User: The target is the Knr4/Smi1-like domain-containing protein from Selenomonas.

Target sequence: MNDFSWLKKCSYNEYGYDNYNPEYKHRFLQQNEEKIEAEEKRMNRKFPGELRDFYLQIGAGSLCIFNHDNHDEIMQPEDVVNFILGEDYFETCSYRDEVNMNTTMVFFSLGDDVYFSLDLSQMDKDGICPIVAYPEYEPIVLAYSLKEFIMKMEKKLDFYEELL

Starting minibinder: MKYVSLSVLREVYEENADDFVDYIVEKAIEEDSKASFKDVFDDFIVLLEEKGVKVLGSDYWLVKNFVREEVYPRVKEELEKRL

In silico complex, binder last:
Amino acid sequence: MNDFSWLKKCSYNEYGYDNYNPEYKHRFLQQNEEKIEAEEKRMNRKFPGELRDFYLQIGAGSLCIFNHDNHDEIMQPEDVVNFILGEDYFETCSYRDEVNMNTTMVFFSLGDDVYFSLDLSQMDKDGICPIVAYPEYEPIVLAYSLKEFIMKMEKKLDFYEELL
Amino acid sequence: MKYVSLSVLREVYEENADDFVDYIVEKAIEEDSKASFKDVFDDFIVLLEEKGVKVLGSDYWLVKNFVREEVYPRVKEELEKRL
Repeated sequence: MNDFSWLKKCSYNEYGYDNYNPEYKHRFLQQNEEKIEAEEKRMNRKFPGELRDFYLQIGAGSLCIFNHDNHDEIMQPEDVVNFILGEDYFETCSYRDEVNMNTTMVFFSLGDDVYFSLDLSQMDKDGICPIVAYPEYEPIVLAYSLKEFIMKMEKKLDFYEELL
Repeated sequence: MKYVSLSVLREVYEENADDFVDYIVEKAIEEDSKASFKDVFDDFIVLLEEKGVKVLGSDYWLVKNFVREEVYPRVKEELEKRL
């Protein structure tokens, strides 16, 4: 089981979300298992185990808020699936043509149609996937797990810019 | 000045829903368009800002979720009724 307990102070239900602690870097909205299961059924596959653990323990939403224009988002289950299916917000998203939905799962949005993905082709037995950016020609590995990705972001916001 | 929260989104939408939905639907009919989710989302951001709500980049995912659950279904229903 992948442990995200150090982030629990940034995990809110709807009442806590309105009264969040602005001293903390993150602001996540809790997700429930019933909704996660419904989205897995909708896409006819399971979320990778590490991402699923994060949703259940913490939630989804704003990672490393550092200014008013920061868009860095761990996408909620419904958005991950809507990206895969080309629905609602993602109906006209051209980045969907630049990814292989069989081997990647877009889960992180930086805003302005820039996304990072889980590399499903390298998922281990514990459901851990590398985090990749998918430039037009070849993927760049940003981290070897979601946990590592979050810790890198906590240490240095925009650490990935030097790799891209 | 207000910032985005679940309660602020509900307040602004509930106070402006009829006018906002009517505006979106009339525009879509006039332009012979389908009122895409992204367009409705963008217009809802404009509404929030016009009503004095400062929308941060970090708030976009919450606004998107609100539009998906509360706003867009009504827009689609009303557009269908008027076609």

Expert: All structures and binding outcomes here are computed predictions, not measurements.

User: The first step gives the binder methionine in place of Leu6, valine for Leu56, proline for Lys64 and tyrosine for Arg68. On the target, the leucines touch Glu14 and His68 respectively, Lys64 pairs with Glu73 and Asp79, and Arg68 with Asp79 and Asp88. Should I expect binding to change?

Expert: Yes, it is predicted to be much worse, and the binder finds no reliable placement. Proline probably disrupts the third helix while salt bridges vanish, though no single swap can be blamed.

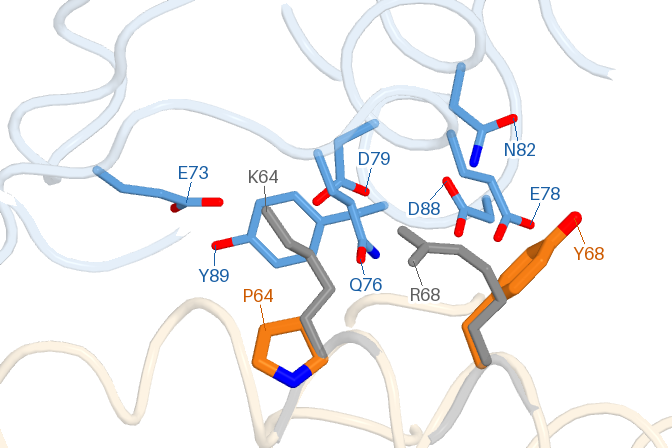
Tyrosine for Arg68 and proline for Lys64, overlaid on the earlier pose near target Glu73, Asp79 and Asp88, with old side chains gray, new ones orange and target residues blue. Here and below, any dashes link polar atoms that lie close in one sampled model; the text counts only contacts that most of the models share.

User: Any benefit from histidine in place of Ser5, tyrosine for Asp59, glutamate for Asn65 and lysine for Glu69? The originals respectively touch target Asp18, graze Arg27, hydrogen-bond to Gln76 and pair with Lys35.

Expert: None; they are a large predicted liability. Tyr59 hydrogen-bonds to target Arg27 and Lys69 to Tyr15, but the Lys35 salt bridge goes. Glu65 also sits near the target's Glu78 and Asp79, which likely repel it.

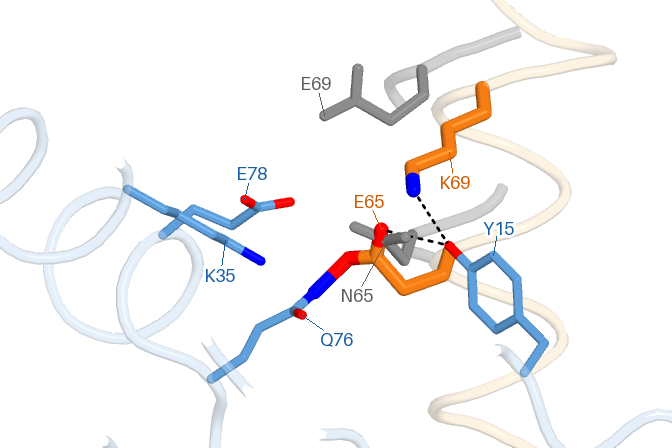
Glutamate for Asn65 and lysine for Glu69, with target Tyr15, Lys35, Gln76 and Glu78.

User: Serine in place of Asp59, which grazes target Arg27, and alanine in place of Lys64, which reaches Glu73, Asp79 and Tyr89: good idea or bad?

Expert: Bad; predicted binding drops sharply. Neither new residue keeps a stable contact. Losing the lysine's charge between target carboxylates is the likelier cause.

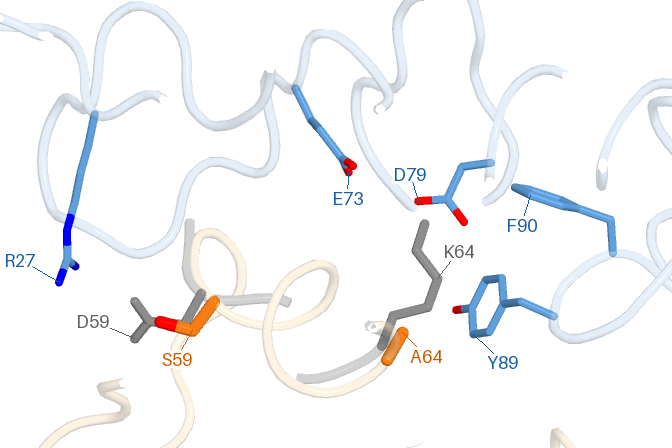
Alanine for Lys64 and serine for Asp59, with target Arg27, Glu73, Asp79 and Tyr89.

User: True or false: methionine in place of Tyr3 and tyrosine in place of Asn65 would favor binding. Tyr3 has no lasting contact, and Asn65 hydrogen-bonds to target Gln76.

Expert: True, as predicted, so both swaps are carried forward. Met3 rests on target Tyr17, and Tyr65 covers Leu29 and Gln76. The added nonpolar contact plausibly helps, though the binder's N-terminal stretch also rearranges its contacts.

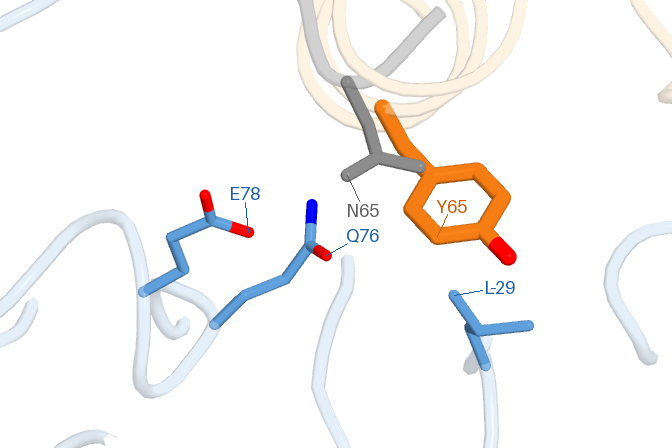
Tyrosine for Asn65, with target Leu29, Gln76 and Glu78.

User: Next come phenylalanine in place of both Leu6 and Trp61, glutamine for Phe41 and proline for Gly57. On the target, Leu6 touches Glu14 and Tyr15, Phe41 touches Tyr89, and Gly57 skims the His68 loop. Trp61 lies against Arg27 through Leu29, Gly61 and Glu73, hydrogen-bonding to Ser62. Is binding tightened or loosened?

Expert: Tightened, by the look of the models, and this becomes the best design so far. Phe6 spreads across target Glu14, Tyr17, Asp18 and Leu29, while Phe61 sits on Leu29, Ala60, Gly61, Glu73 and Gln76. Pro57 meets Asp69 and Asn70, and Gln41 only brushes Tyr89. The phenyl rings may fit well around Leu29, and proline suits the start of a helix, but the credit belongs to the set.

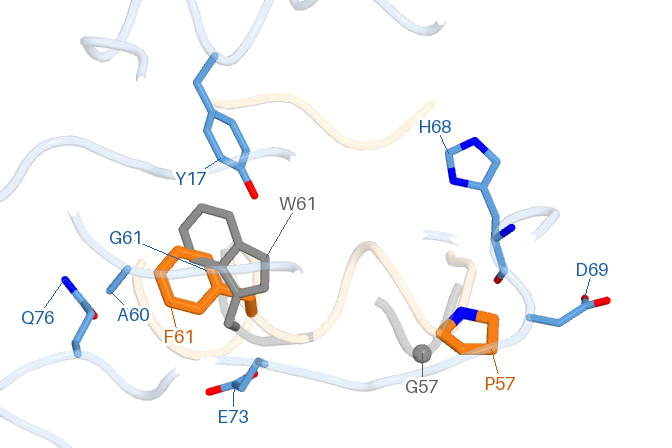
Phenylalanine for Trp61 and proline for Gly57, with target Ala60, Gly61, Asp69, Glu73 and Gln76.

User: Should I expect a change from tyrosine in place of Phe6, glutamate for Ser58, leucine for Tyr65 and histidine for Arg68? Phe6 and Tyr65 flank target Leu29, Ser58 hydrogen-bonds to Ser62, His68 and Asn70, and Arg68 reaches Gln76, Glu78 and Asp79.

Expert: Yes, a large predicted change for the worse. Tyr6 keeps only a backbone hydrogen bond to target Asp18, Glu58 loses the His68 and Asn70 bonds, and Leu65 loses Gln76. The binder's new histidine holds nothing steadily. These losses probably add up.

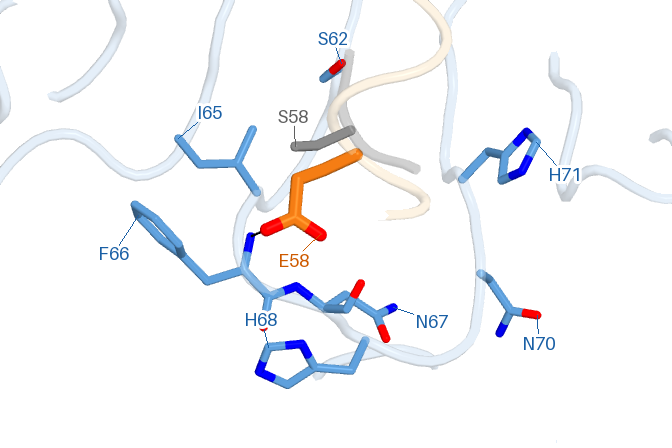
Glutamate for Ser58, with target Ser62, Ile65, His68 and Asn70.

User: Any benefit from alanine in place of Ser5, which touches target Asp18, and threonine in place of Phe61, which covers Leu29, Ala60 and Gly61?

Expert: None; predicted binding is far weaker. Ala5 shifts to target Tyr15. Thr61 hydrogen-bonds to Glu73 but leaves Leu29 and Ala60, and binder Phe6 slips off Tyr17 and Asp18. A small polar side chain seems unable to replace the ring's packing.

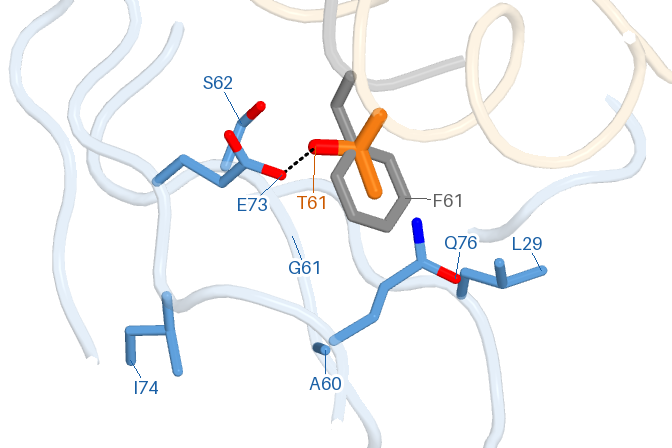
Threonine for Phe61, with target Leu29, Ala60, Gly61, Glu73 and Gln76.

User: Leucine in place of Phe37, which lies on target Asp88 and Tyr89, and lysine in place of Pro57, beside Asp69 and Asn70: good idea or bad?

Expert: Bad, with a steep predicted drop. Both keep those partners, and Lys57 adds target His71, although binder Tyr72 loses its contact with Asp88. The contacts don't explain so large a loss.

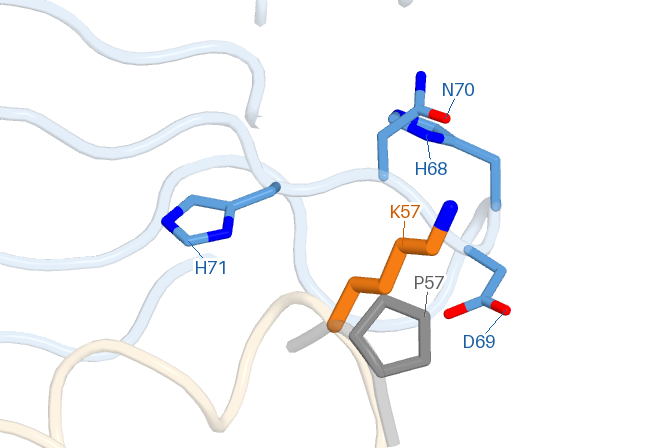
Lysine for Pro57, with target His68, Asp69, Asn70 and His71.

User: True or false: leucine in place of Arg68 and histidine in place of Tyr72 would favor binding. Arg68 pairs with target Asp79, and Tyr72 leans on Asp88.

Expert: False; predicted binding is about the same, so the swaps aren't kept. Leu68 rests on target Glu78 and Asp88, His72 scarcely reaches Asp88, and binder Lys76 gains a salt bridge there. The arginine therefore looks replaceable, perhaps because these contacts compensate.

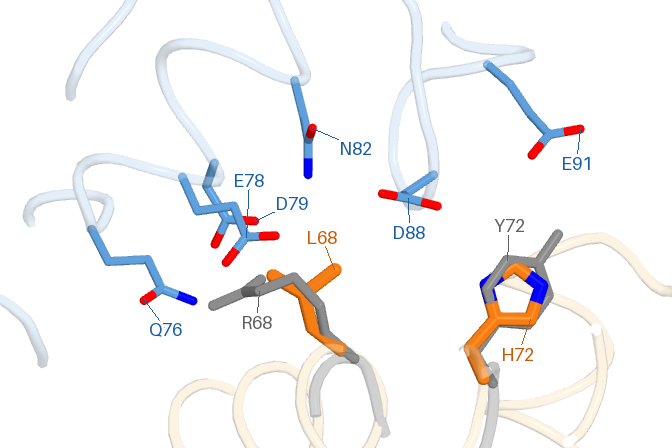
Leucine for Arg68 and histidine for Tyr72, with target Glu78, Asp79 and Asp88.

User: With leucine in place of both Phe61 and Lys64, is binding tightened or loosened? The ring covers target Leu29 and Ala60, and the lysine pairs with Glu73 and Asp79.

Expert: Greatly loosened, in the models. Leu61 no longer reaches target Leu29 or Ala60, and Leu64 retains only Tyr89. Hydrophobicity alone apparently supplies neither the ring's reach nor the lysine's charge.

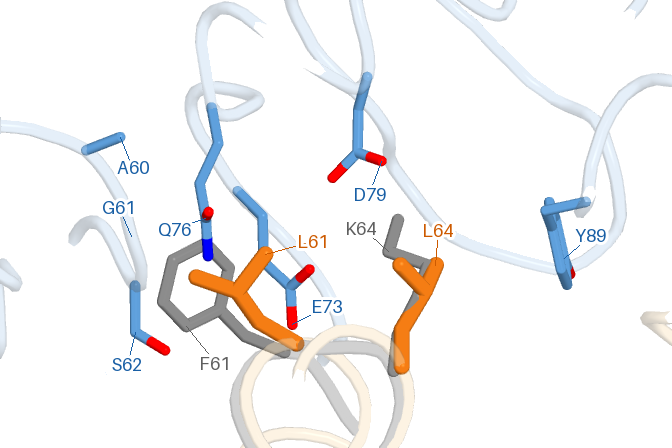
Leucine for Phe61 and Lys64, with target Ala60, Glu73, Asp79 and Tyr89.

User: Should I expect glutamate in place of both Arg10 and Ser58 to leave binding intact? Arg10 pairs with target Glu14, and Ser58 bonds to Ser62, His68 and Asn70.

Expert: No, it is predicted to weaken. Glu10 loses the salt bridge, and Glu58 holds target His68 but gives up the backbone bonds to Ser62 and Asn70. Extra negative charge probably suits this acidic surface poorly.

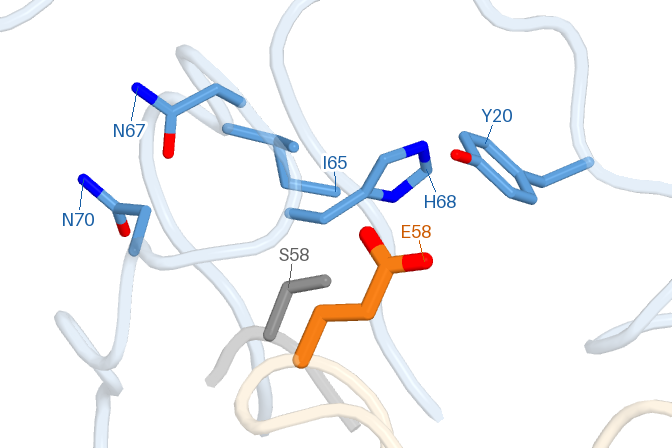
Glutamate for Ser58, with target Ile65, His68 and Asn70.

User: Any benefit from alanine in place of Ser36, which grazes target Glu91, and threonine in place of Phe37, which lies on Asp88 and Tyr89?

Expert: None, and the predicted cost is large. Ala36 makes no lasting contact. Thr37 keeps both partners and hydrogen-bonds to target Asp88, yet binder Lys38 loses its salt bridge to Asp113. The phenyl ring may help seat the second helix.

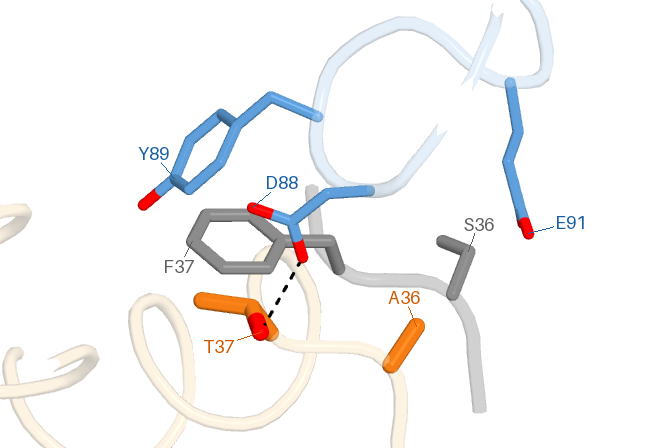
Threonine for Phe37 and alanine for Ser36, with target Asp88, Tyr89 and Glu91.

User: Methionine in place of Ser5, isoleucine for Lys38, leucine for Asp59 and glutamine for Arg68: good idea or bad? On the target, Ser5 touches Asp18, Lys38 pairs with Asp113, Asp59 grazes Arg27, and Arg68 pairs with Asp79.

Expert: Bad; predicted affinity falls a long way. Met5 and Leu59 keep similar contacts, but Ile38 and Gln68 cannot form salt bridges, and binder Tyr60 leaves target His71. Since leucine at 68 is tolerated in another step, the arginine's loss alone may not explain this.

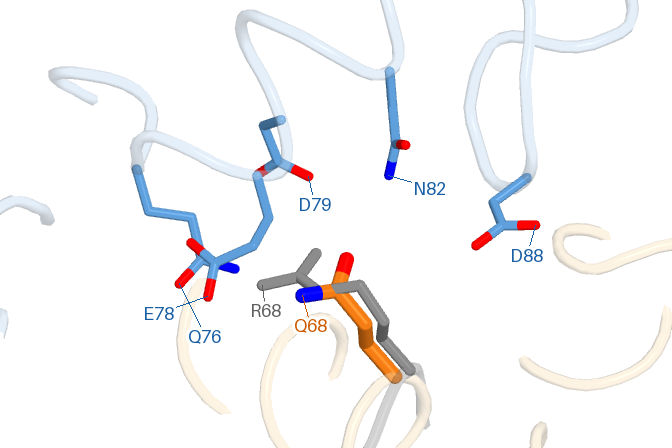
Glutamine for Arg68, with target Gln76, Glu78, Asp79 and Asn82.

User: True or false: threonine in place of Ser5, methionine for Phe6, histidine for Tyr60 and proline for Phe61 would favor binding. Ser5 touches target Asp18, Tyr60 touches His71, and both phenylalanines reach Leu29.

Expert: False; they are predicted to disfavor it strongly. Met6 keeps only target Glu14 and Pro61 only Glu73, while Thr5 and His60 make glancing contacts. Much of the aromatic packing disappears, and proline may distort the helix.

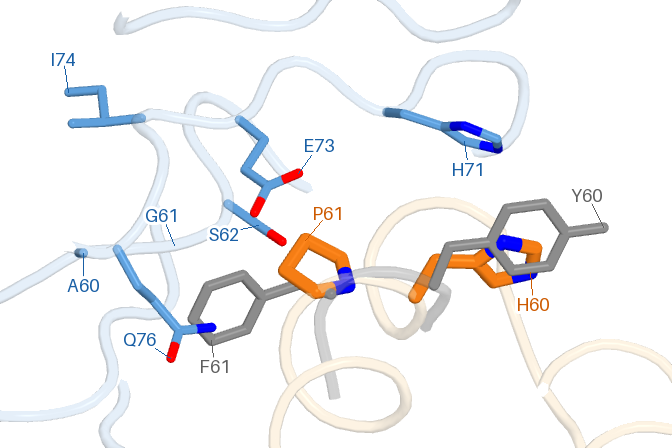
Proline for Phe61 and histidine for Tyr60, with target Ala60, Gly61, His71 and Glu73.

User: With valine in place of Phe37 and tyrosine in place of Phe61, is binding tightened or loosened? Phe37 lies on target Asp88 and Tyr89, and Phe61 on the patch around Ala60.

Expert: Much loosened, going by the prediction. Tyr61 keeps the ring's contacts and adds hydrogen bonds to target Gln76 and the Ala60 backbone. However, Val37 loses Tyr89, and binder Lys38 and Ser58 lose polar contacts. The smaller valine could be responsible, so tyrosine's own effect is uncertain.

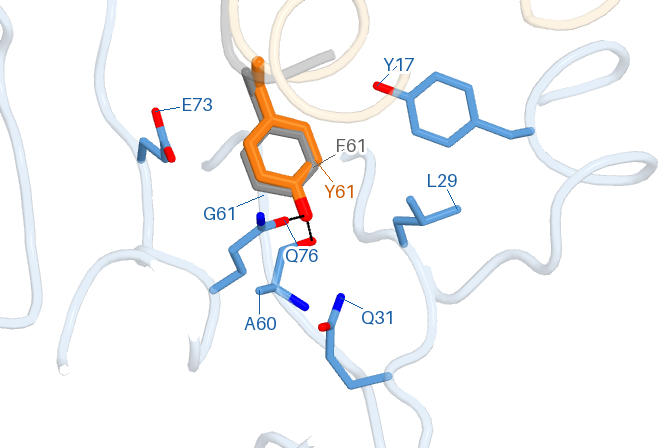
Tyrosine for Phe61, with target Leu29, Ala60, Gly61, Glu73 and Gln76.

User: Should I expect a change from glutamate in place of Arg10, the partner of target Glu14, and asparagine in place of Leu62, which rests on Tyr17?

Expert: Yes, predicted binding is far worse. Glu10 again loses its partner, while Asn62 stays on target Tyr17 and hydrogen-bonds to it. The drop exceeds that of the earlier step with Glu10, hinting that position 62 prefers a nonpolar side chain.

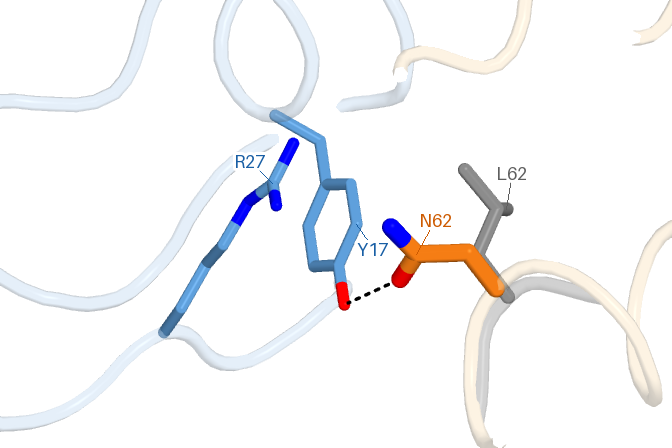
Asparagine for Leu62, with target Tyr17 and Arg27.

User: Any benefit from glutamate in place of Ser5, tyrosine for Phe6, histidine for Phe37 and isoleucine for Pro57? On the target, Ser5 touches Asp18, Phe6 spans Tyr17 and Leu29, Phe37 meets Tyr89, and Pro57 meets Asp69 and Asn70.

Expert: None; they are a heavy predicted liability. Glu5 brings a like charge beside target Asp18, His37 loses Tyr89, and Ile57 shifts to His71. Tyr6 again sheds the ring's packing, suggesting its hydroxyl fits poorly.

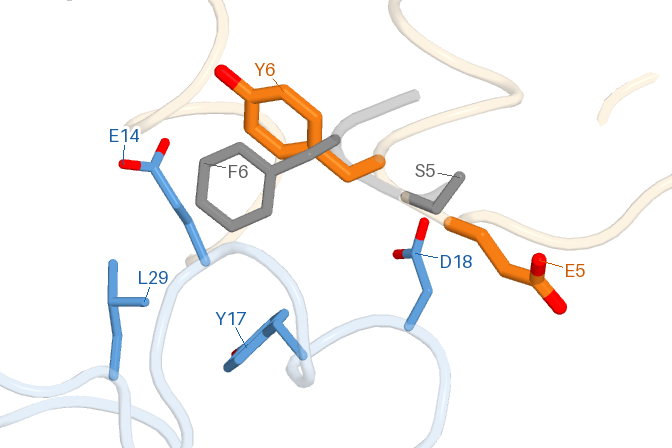
Tyrosine for Phe6 and glutamate for Ser5, with target Glu14, Tyr17, Asp18 and Leu29.

User: Which design is best overall, and what does this target want?

Expert: The design from the fifth step, with Met3, Phe6, Gln41, Pro57, Phe61 and Tyr65, is predicted to bind far better than the start, with a confidently modelled interface.

Its sequence is: MKMVSFSVLREVYEENADDFVDYIVEKAIEEDSKASFKDVQDDFIVLLEEKGVKVLPSDYFLVKYFVREEVYPRVKEELEKRL

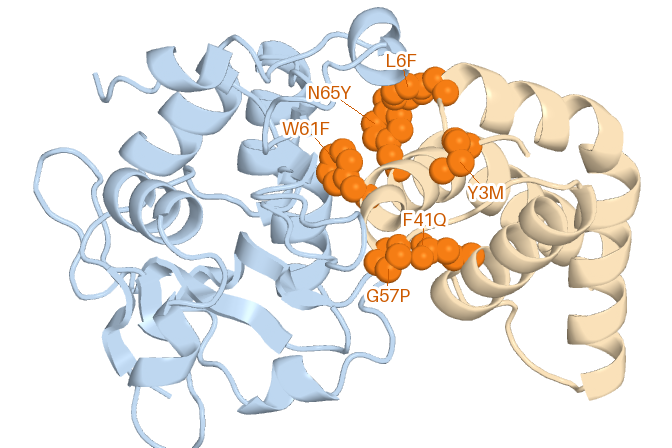
The final complex, with the target pale blue, the binder pale orange and side chains that differ from the start as orange spheres.

The predictions favor aromatic and nonpolar packing around the target's Tyr17, Leu29 and Ala60, supplied by binder Phe6, Phe61, Leu62 and Tyr65, with Phe37 on target Tyr89. Against the target's His68 loop, they favor compact Pro57 and hydrogen-bonding Ser58. They also favor positive charges facing target acids: Lys64 toward Glu73 and Asp79, Arg10 toward Glu14, and Lys38 toward Asp113. Binder positions 68 and 72 look more flexible.

They disfavor glutamate near those acids, proline inside the third helix, and smaller or more polar replacements for the phenylalanines, even when new hydrogen bonds form. Because swaps always come in groups, each single-position preference remains an inference.